Student: The target is a phage gp6-like head-tail connector protein from Clostridia: MVTVDEVKTHLRIQHDEEDGYLESLIRQAQATAEDYCRVQFSEPAPEPVRLAVLLFVSHYYENRDNPDRAIYATMRIAFENLLYPYRDPVKMF

The starting antibody Fv is: VH: EVQLVESGGGLVQPGGSLRLSCAASGFTFSSYDMNWVRQAPGKGLEWVGQILKFVKFVTTHYAESVKGRFTISRDDSKNSLYLQMNSLKTEDTAVYYCARFDDDDFSLDYWGQGTTVTVSS VL: DIVMTQTPLSLSVTPGQPASISCKSSQSLVDENGDTFFNWVLQKPGQSPQRLIYEASNRASGVPDRFSGSGSGTDFTLKISRVEAEDVGVYYCMQVRRNYTFGQGTKLEIK

This is the structural model for those sequences.
């Protein structure tokens, strides 16, 4: 799955002070993706799933205090669009 | 069936503290944002604050009237929502409700029965 | 904060007659994706609040079809086509776009 170092490269973070927070965001992004898809992803994860995890982490890192739900709703659409092909159709019901 | 049950209300003096609890059942608690809403006697509804569904992330938002005095927390392993109220004022006297947010419908879809907090000398 | 302004604050209605409640927000509650962050909540006498209408126009489960919501942007309306005795209570509009804000409430009574 996505690593803390990959996230830090994407966000241009040049310190280690928030590594624990980023690890928590990565775990929550993966759990959210697996719940949406009704599947557990193993390594290596598909690139769109990795992008969805990265999108989720980037969103919450940049918007941690933003109360506007429109930003979350927009991120959710993009997140679900990346994950849609990987959903287990048998378990959707 | 979805159920939300508040507890911990009571009588407290100004400047005191009180901790409210909300026990959730009938749904996957960790998958929902949770809210506190209050209603002073004879008054309308006032939102108190929320906690988002990613507890390790700990994202909370508060109404300005309670910011710095109230703290919302959750324990997903116990299906429980909490409101720690410090530095209480007489204007905090209200019935306190917990409510679940459904982000598919963008609404508070289930409400508890409320617990009464009275702050008086 | 987004301010929610309800009118009227009180209604007294003869059973079988229509009722209409208006709510205006100080900012748009609709985003570019068409999501609508506006709800109606009903609190019947002695009860907890309950969801009535979500996303401006969708009735919650168990809400009779005599209730309808409409509006977009900053102007929203709740209509009851034929008021019944069970409809008494206080109706609140609320926004959920930026934190949450309730209107002042509209008390509906039967005369």
């Amino acid at each position: 799955m996505v690593t803390v170092d990959e996230v830090k490269t994407h966000l241009r973070i040049q310190h280690d002070e928030e590594d624990g927070y980023l690890e928590s965001l990565i775990r929550q992004a993966q759990a959210t993706a697996e719940d949406y898809c009704r599947v557990q992803f193993s390594e290596p994860a598909p690139e769109p799933v990795r992008l969805a995890v990265l999108l989720f982490v980037s969103h919450y890192y940049e918007n941690r205090d933003n109360p506007d739900r429109a930003i979350y709703a927009t991120m959710r659409i993009a997140f679900e669009n990346l994950l849609y092909p990987y959903r287990d159709p048998v378990k959707m019901f | 069936e979805v159920q939300l049950v508040e507890s911990g209300g009571g009588l407290v003096q100004p400047g005191g503290s009180l901790r409210l609890s909300c026990a959730a059942s009938g749904f996957t608690f960790s998958s929902y944002d949770m809210n506190w809403v209050r209603q002073a006697p004879g008054k309308g509804l006032e939102w108190v604050g929320q906690i988002l569904k990613f507890v390790k992330f700990v994202t909370t938002h508060y109404a300005e009237s309670v910011k710095g005095r109230f703290t919302i927390s959750r324990d997903d392993s116990k299906n429980s929502l909490y409101l720690q109220m410090n530095s209480l004022k007489t204007e905090d006297t209200a019935v306190y409700y917990c409510a679940r947010f459904d982000d598919d419908d963008f609404s508070l879809d289930y409400w508890g029965q409320g617990t009464t907090v009275t702050v008086s000398s | 904060d987004i301010v929610m302004t309800q009118t009227p604050l009180s209604l007294s209605v003869t059973p079988g007659q229509p009722a209409s409640i208006s709510c205006k927000s100080s900012q748009s509650l609709v985003d570019e994706n068409g999501d609508t962050f506006f709800n109606w909540v009903l609190q019947k006498p002695g009860q907890s609040p309950q969801r009535l209408i979500y996303e401006a126009s969708n009735r919650a489960s168990g809400v009779p079809d005599r209730f309808s919501g409409s509006g977009s942007g900053t102007d929203f309306t709740l209509k009851i086509s034929r008021v019944e005795a069970e409809d008494v209570g206080v109706y609140y509009c609320m926004q959920v776009r930026r934190n949450y804000t309730f209107g002042q409430g509209t008390k509906l009574e039967i005369k």

Tutor: All structures and binding effects here are computational predictions, with no experimental measurements behind them.

Student: Numbering each chain sequentially, with H: for heavy, L: for light and no prefix for the target, what does H:K53M+H:T59Y+L:F37D do?

Tutor: It is predicted to bind far worse, so the start remains the parent sequence. In CDR-H2, H:K53 and H:T59 only graze Y72 and R64, while L:F37 in CDR-L1 rests against R69 and A70. Losing that ring may be costly, but the variant has no reliable pose and the changes cannot be separated.

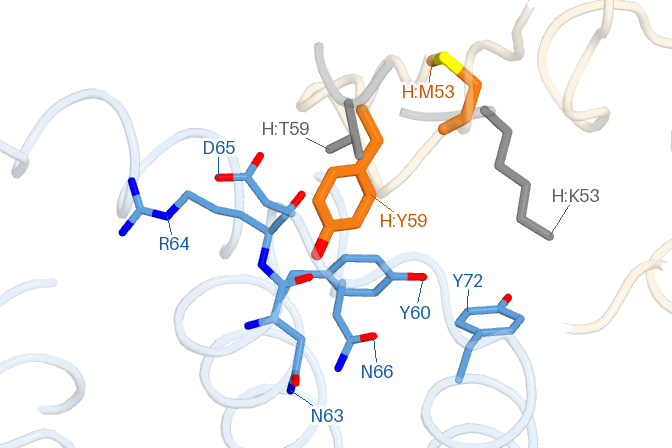
H:T59Y+H:K53M overlaid on the parent pose near Y60, R64 and Y72, with old side chains gray, new ones orange and target residues blue. Here and below, any dashes link polar atoms that lie close in one sampled model; only those that persist from model to model count as bonds in the text.

Student: What about H:F57N+H:D104T?

Tutor: Predicted binding is reduced. The pair removes a CDR-H2 ring lying against Y21 and L25, and a CDR-H3 salt bridge to R76. Either loss could matter, and the new contacts are uncertain.

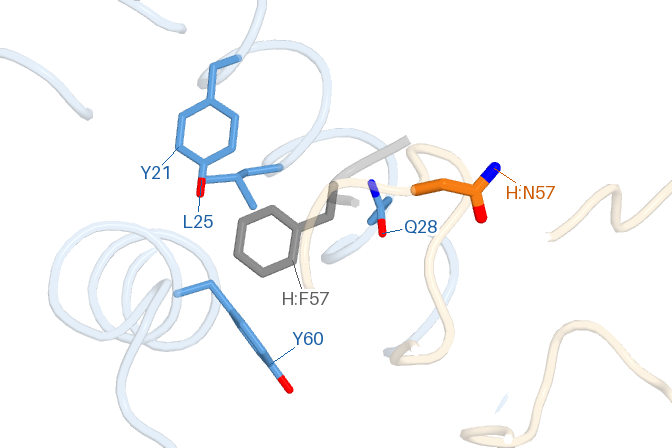
H:F57N overlaid on the parent pose near Y21, L25, Q28 and Y60.

Student: And H:F57L alone?

Tutor: Predicted binding is essentially unchanged, and the parent sequence stays. Leucine keeps the Y21 contact but loses L25, suggesting that the full ring is dispensable.

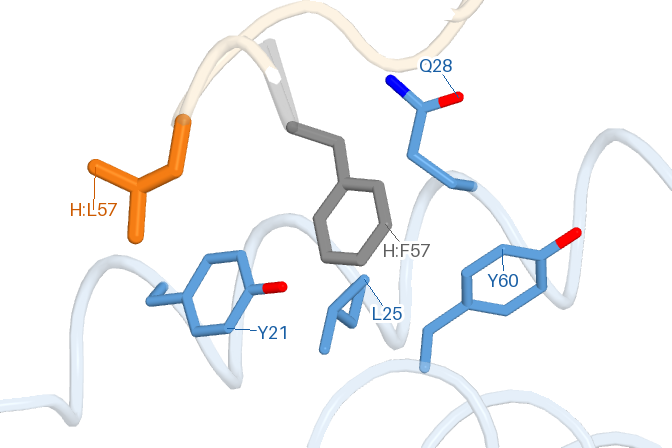
H:F57L with Y21, L25, Q28 and Y60.

Student: How does H:T59E+H:D104W fare?

Tutor: It is predicted to bind worse. An acid replaces the threonine near R64, and a bulky ring replaces the aspartate paired with R76. Losing that salt bridge is again a plausible cost, though there is no dependable pose to confirm it.

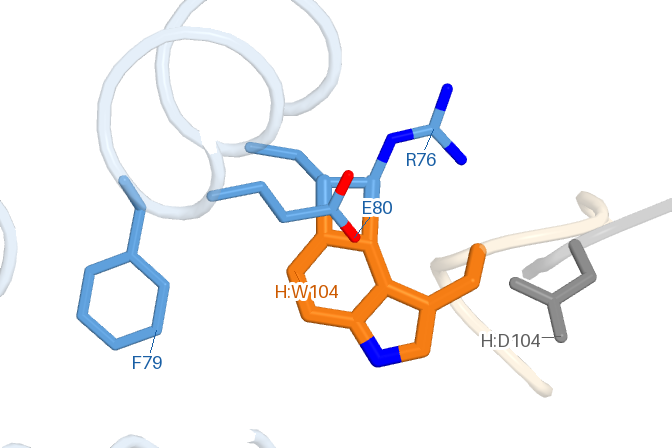
H:D104W with R76, F79 and E80.

Student: What happens with H:F57L+L:Y100I?

Tutor: This pair is predicted to boost binding and becomes the parent sequence. H:L57 now has no stable contact. In CDR-L3, the tyrosine packs against R69 and hydrogen-bonds to it, whereas isoleucine only brushes it, and L:V96 gains a backbone hydrogen bond to R69. Since H:F57L alone is neutral, L:Y100I seems to make the difference, perhaps by letting R69 settle against the loop's backbone.

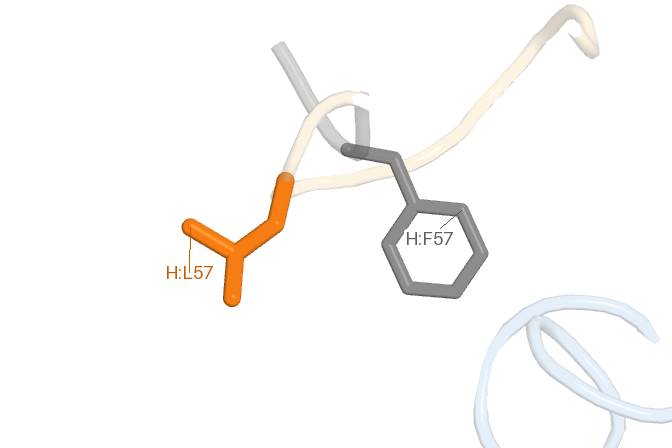
H:F57L, with the earlier binder overlaid on the new pose.

Student: What does L:D31S+L:R97Y do from there?

Tutor: It is predicted to diminish binding. Serine at L:31 in CDR-L1 keeps the A70 contact. Tyrosine at L:97 in CDR-L3 retains the backbone hydrogen bond with R69 and touches A70, but gives up arginine's packing and salt bridge with D68. Leaving that acid without this partner may explain the decline.

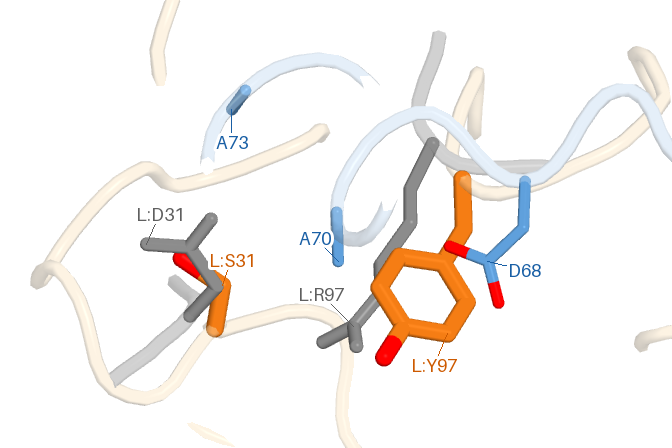
L:R97Y+L:D31S with D68, A70 and A73.

Student: And H:K53T+H:K56W?

Tutor: That variant is predicted to bind worse. H:53 loses a faint contact with Y60, and H:56 trades packing against Y21 for a glancing touch on Q28. The binder shifts, separating H:F54 from Q28 and H:D103 from Y72, so the larger ring seems to buy little.

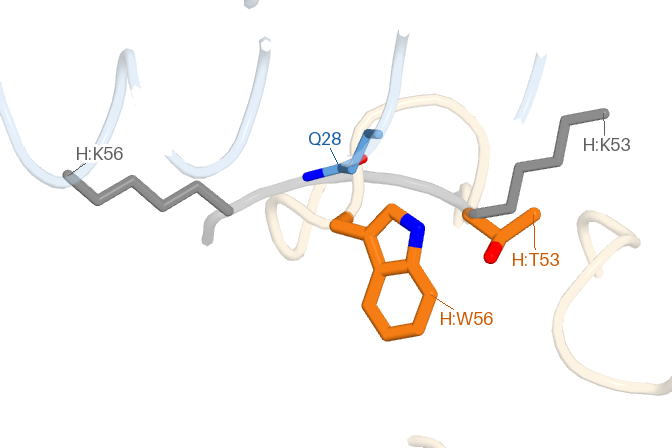
H:K56W+H:K53T near Q28, with the earlier binder overlaid on the new pose.

Student: What comes of H:F101L+L:D31V+L:R97N?

Tutor: Predicted binding is about the same, so these changes are not kept. Leucine in CDR-H3 loses most of the ring's contact with R69, while valine reaches A73 as well as A70. Asparagine replaces the D68 salt bridge with a hydrogen bond and also bonds to the backbone of R69 and A70. As the pose moves, H:D103 gains a salt bridge to R69 but leaves Y72 and R76, and H:Q50 loses its bond to R69. Gains and losses appear to cancel.

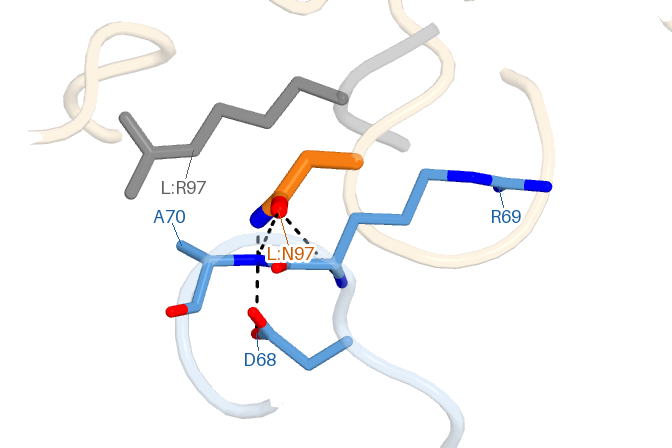
L:R97N with D68, R69 and A70.

Student: How about H:K56N+H:T59N+L:F37D?

Tutor: Predicted binding is reduced in this round. H:56 leaves Y21, and the asparagines only skim Q28, T32 and Y60. Aspartate at L:37 loses the packing against R69 and A70 and forms no salt bridge, suggesting that this spot needs a broad surface more than a negative charge. The shifted pose also brings H:K53 close to R76, where like charges may repel.

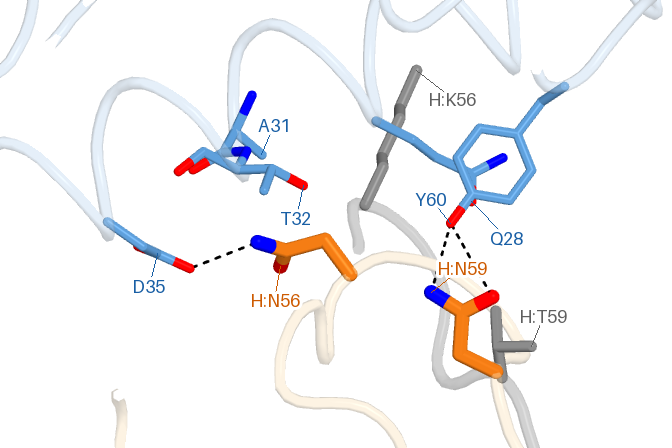
H:K56N+H:T59N near Q28, T32 and Y60, with the earlier binder overlaid on the new pose.

Student: What does L:V96R do?

Tutor: This single change is predicted to diminish binding sharply. The valine's backbone hydrogen-bonds to R69, and a long, positive side chain could crowd or repel that arginine. This is an inference, since the variant cannot be placed reliably.

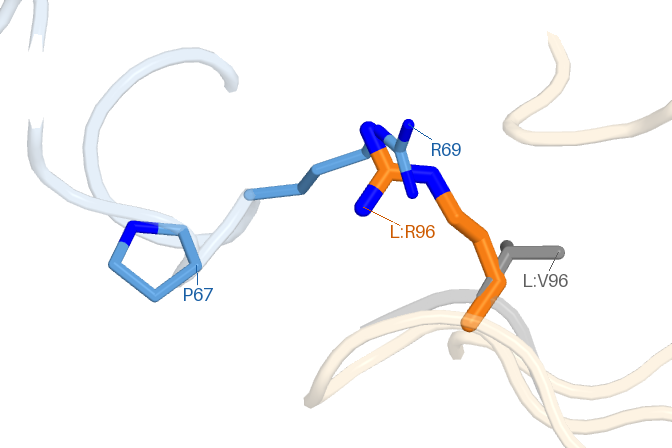
L:V96R overlaid on the parent pose near P67 and R69.

Student: And H:F54L+H:T59N+L:N33R?

Tutor: It is predicted to bind worse. H:F54 in CDR-H2 lies against Q28, F56 and Y60, but leucine reaches only Q28. H:59 loses its light touch on R64. In CDR-L1, arginine at L:33 keeps the I77 contact but loses the hydrogen bond to T74. H:D103 also loses its backbone bond to R76, so several losses may contribute.

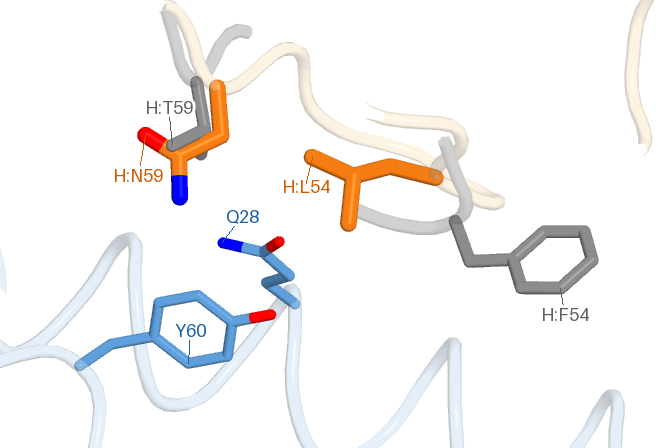
H:F54L+H:T59N near Q28 and Y60, with the earlier binder overlaid on the new pose.

Student: What about H:M34F?

Tutor: Predicted binding is greatly improved, and this becomes the parent sequence. Neither side chain at this CDR-H1 position makes a lasting target contact, so the effect looks indirect, perhaps through repacking beneath the loops. In the new pose, H:L52 meets Y72 as H:D103 leaves it, and H:F54 trades Q28 and Y60 for M75 and R76.

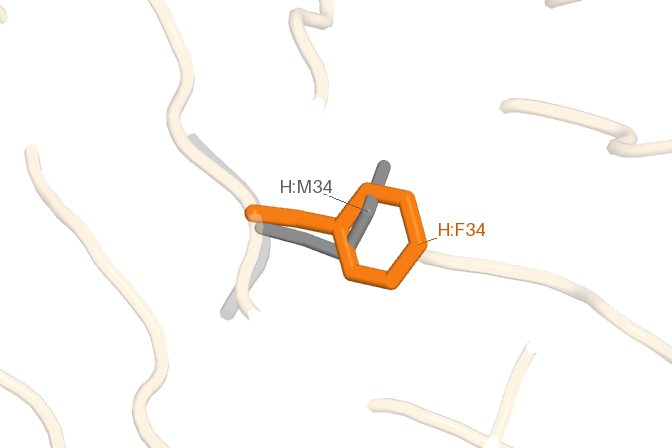
H:M34F, with the earlier binder overlaid on the new pose.

Student: How does H:F54L+H:K56L+L:F37P fare?

Tutor: It is predicted to bind much worse. In the parent sequence, H:F54 nestles among F56, M75, R76, F79 and E80, H:K56 lies against D35, and L:F37 covers R69 and A70. The changes remove two rings and a charge, and proline may distort the backbone. No trustworthy pose shows which matters most.

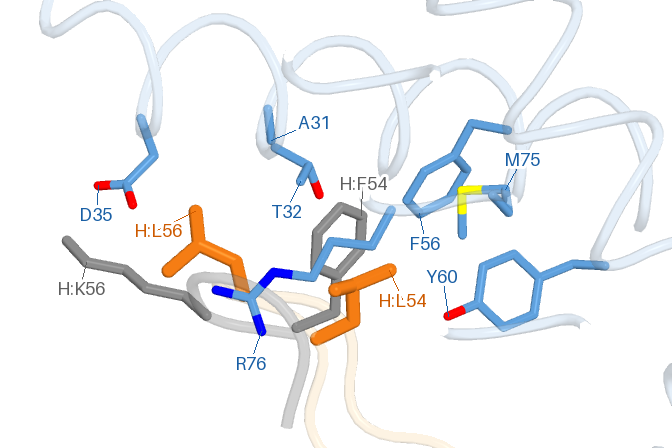
H:F54L+H:K56L with D35, F56, M75 and R76.

Student: What happens with H:Y32N+L:F37W+L:A60D?

Tutor: The combination is predicted to bind better, and all three changes enter the parent sequence. Tryptophan keeps the packing against R69 and A70 with a larger ring. H:32 in CDR-H1 and L:60 in CDR-L2 have no stable target contact before or after. R69 gains salt bridges with H:D33 and H:D103 while losing contacts with H:Q50, H:F106 and L:V96. That charge pairing may help, but no single change can take the credit.

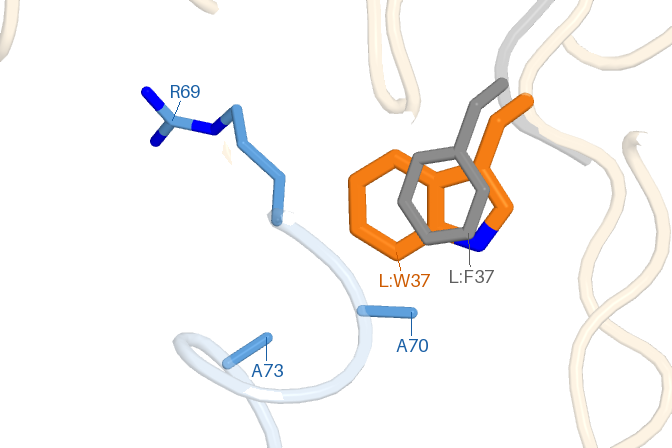
L:F37W with R69, A70 and A73.

Student: And H:D33I+H:K53W+H:K56R?

Tutor: Predicted binding is greatly reduced. Isoleucine removes the CDR-H1 salt bridge to R69, and the one from H:D103 goes too. Tryptophan at H:53 loses lysine's slight contacts with Y72 and R76. Arginine at H:56 stays positive but lies against A31 instead of pairing with D35, and H:V55 leaves D35 and Y36. New contacts from H:Q50 to R69 and H:L57 to Q28 apparently cannot compensate.

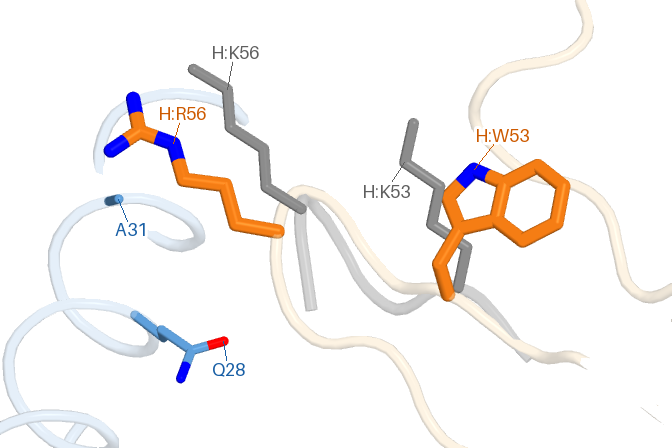
H:K56R+H:K53W near Q28 and A31, with the earlier binder overlaid on the new pose.

Student: Which design comes out best overall?

Tutor: The one carrying H:Y32N+H:M34F+H:F57L+L:F37W+L:A60D+L:Y100I, which has a confidently modelled interface and is predicted to bind far better than the start: VH: EVQLVESGGGLVQPGGSLRLSCAASGFTFSSNDFNWVRQAPGKGLEWVGQILKFVKLVTTHYAESVKGRFTISRDDSKNSLYLQMNSLKTEDTAVYYCARFDDDDFSLDYWGQGTTVTVSS VL: DIVMTQTPLSLSVTPGQPASISCKSSQSLVDENGDTWFNWVLQKPGQSPQRLIYEASNRDSGVPDRFSGSGSGTDFTLKISRVEAEDVGVYYCMQVRRNITFGQGTKLEIK

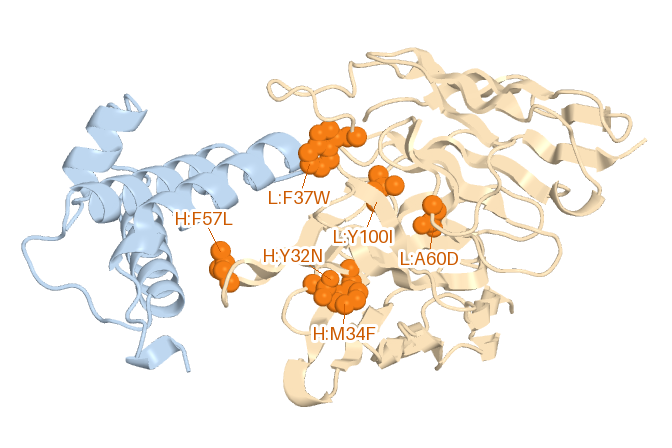
The final complex, with the target pale blue, the binder pale orange and changed side chains as orange spheres.

Student: What does this target want from a binder?

Tutor: The predictions favor surrounding R69 with acids at H:33 and H:103 and rings at L:37 and H:101, although leucine at H:101 is tolerated in one combination. Beside it, D68 suits a salt bridge or hydrogen bond from L:97.

In CDR-H2, they favor phenylalanine at H:54 against F56, M75 and F79, aliphatic side chains at H:52, H:55 and H:57, and lysine at H:56 opposite D35. The clearest single gain in predicted binding comes from phenylalanine at H:34, outside the contact surface.

They argue most directly against arginine at L:96. Variants that remove the ring at H:54 or L:37, or the acid at H:33, are also predicted to bind worse, though those changes always come with others.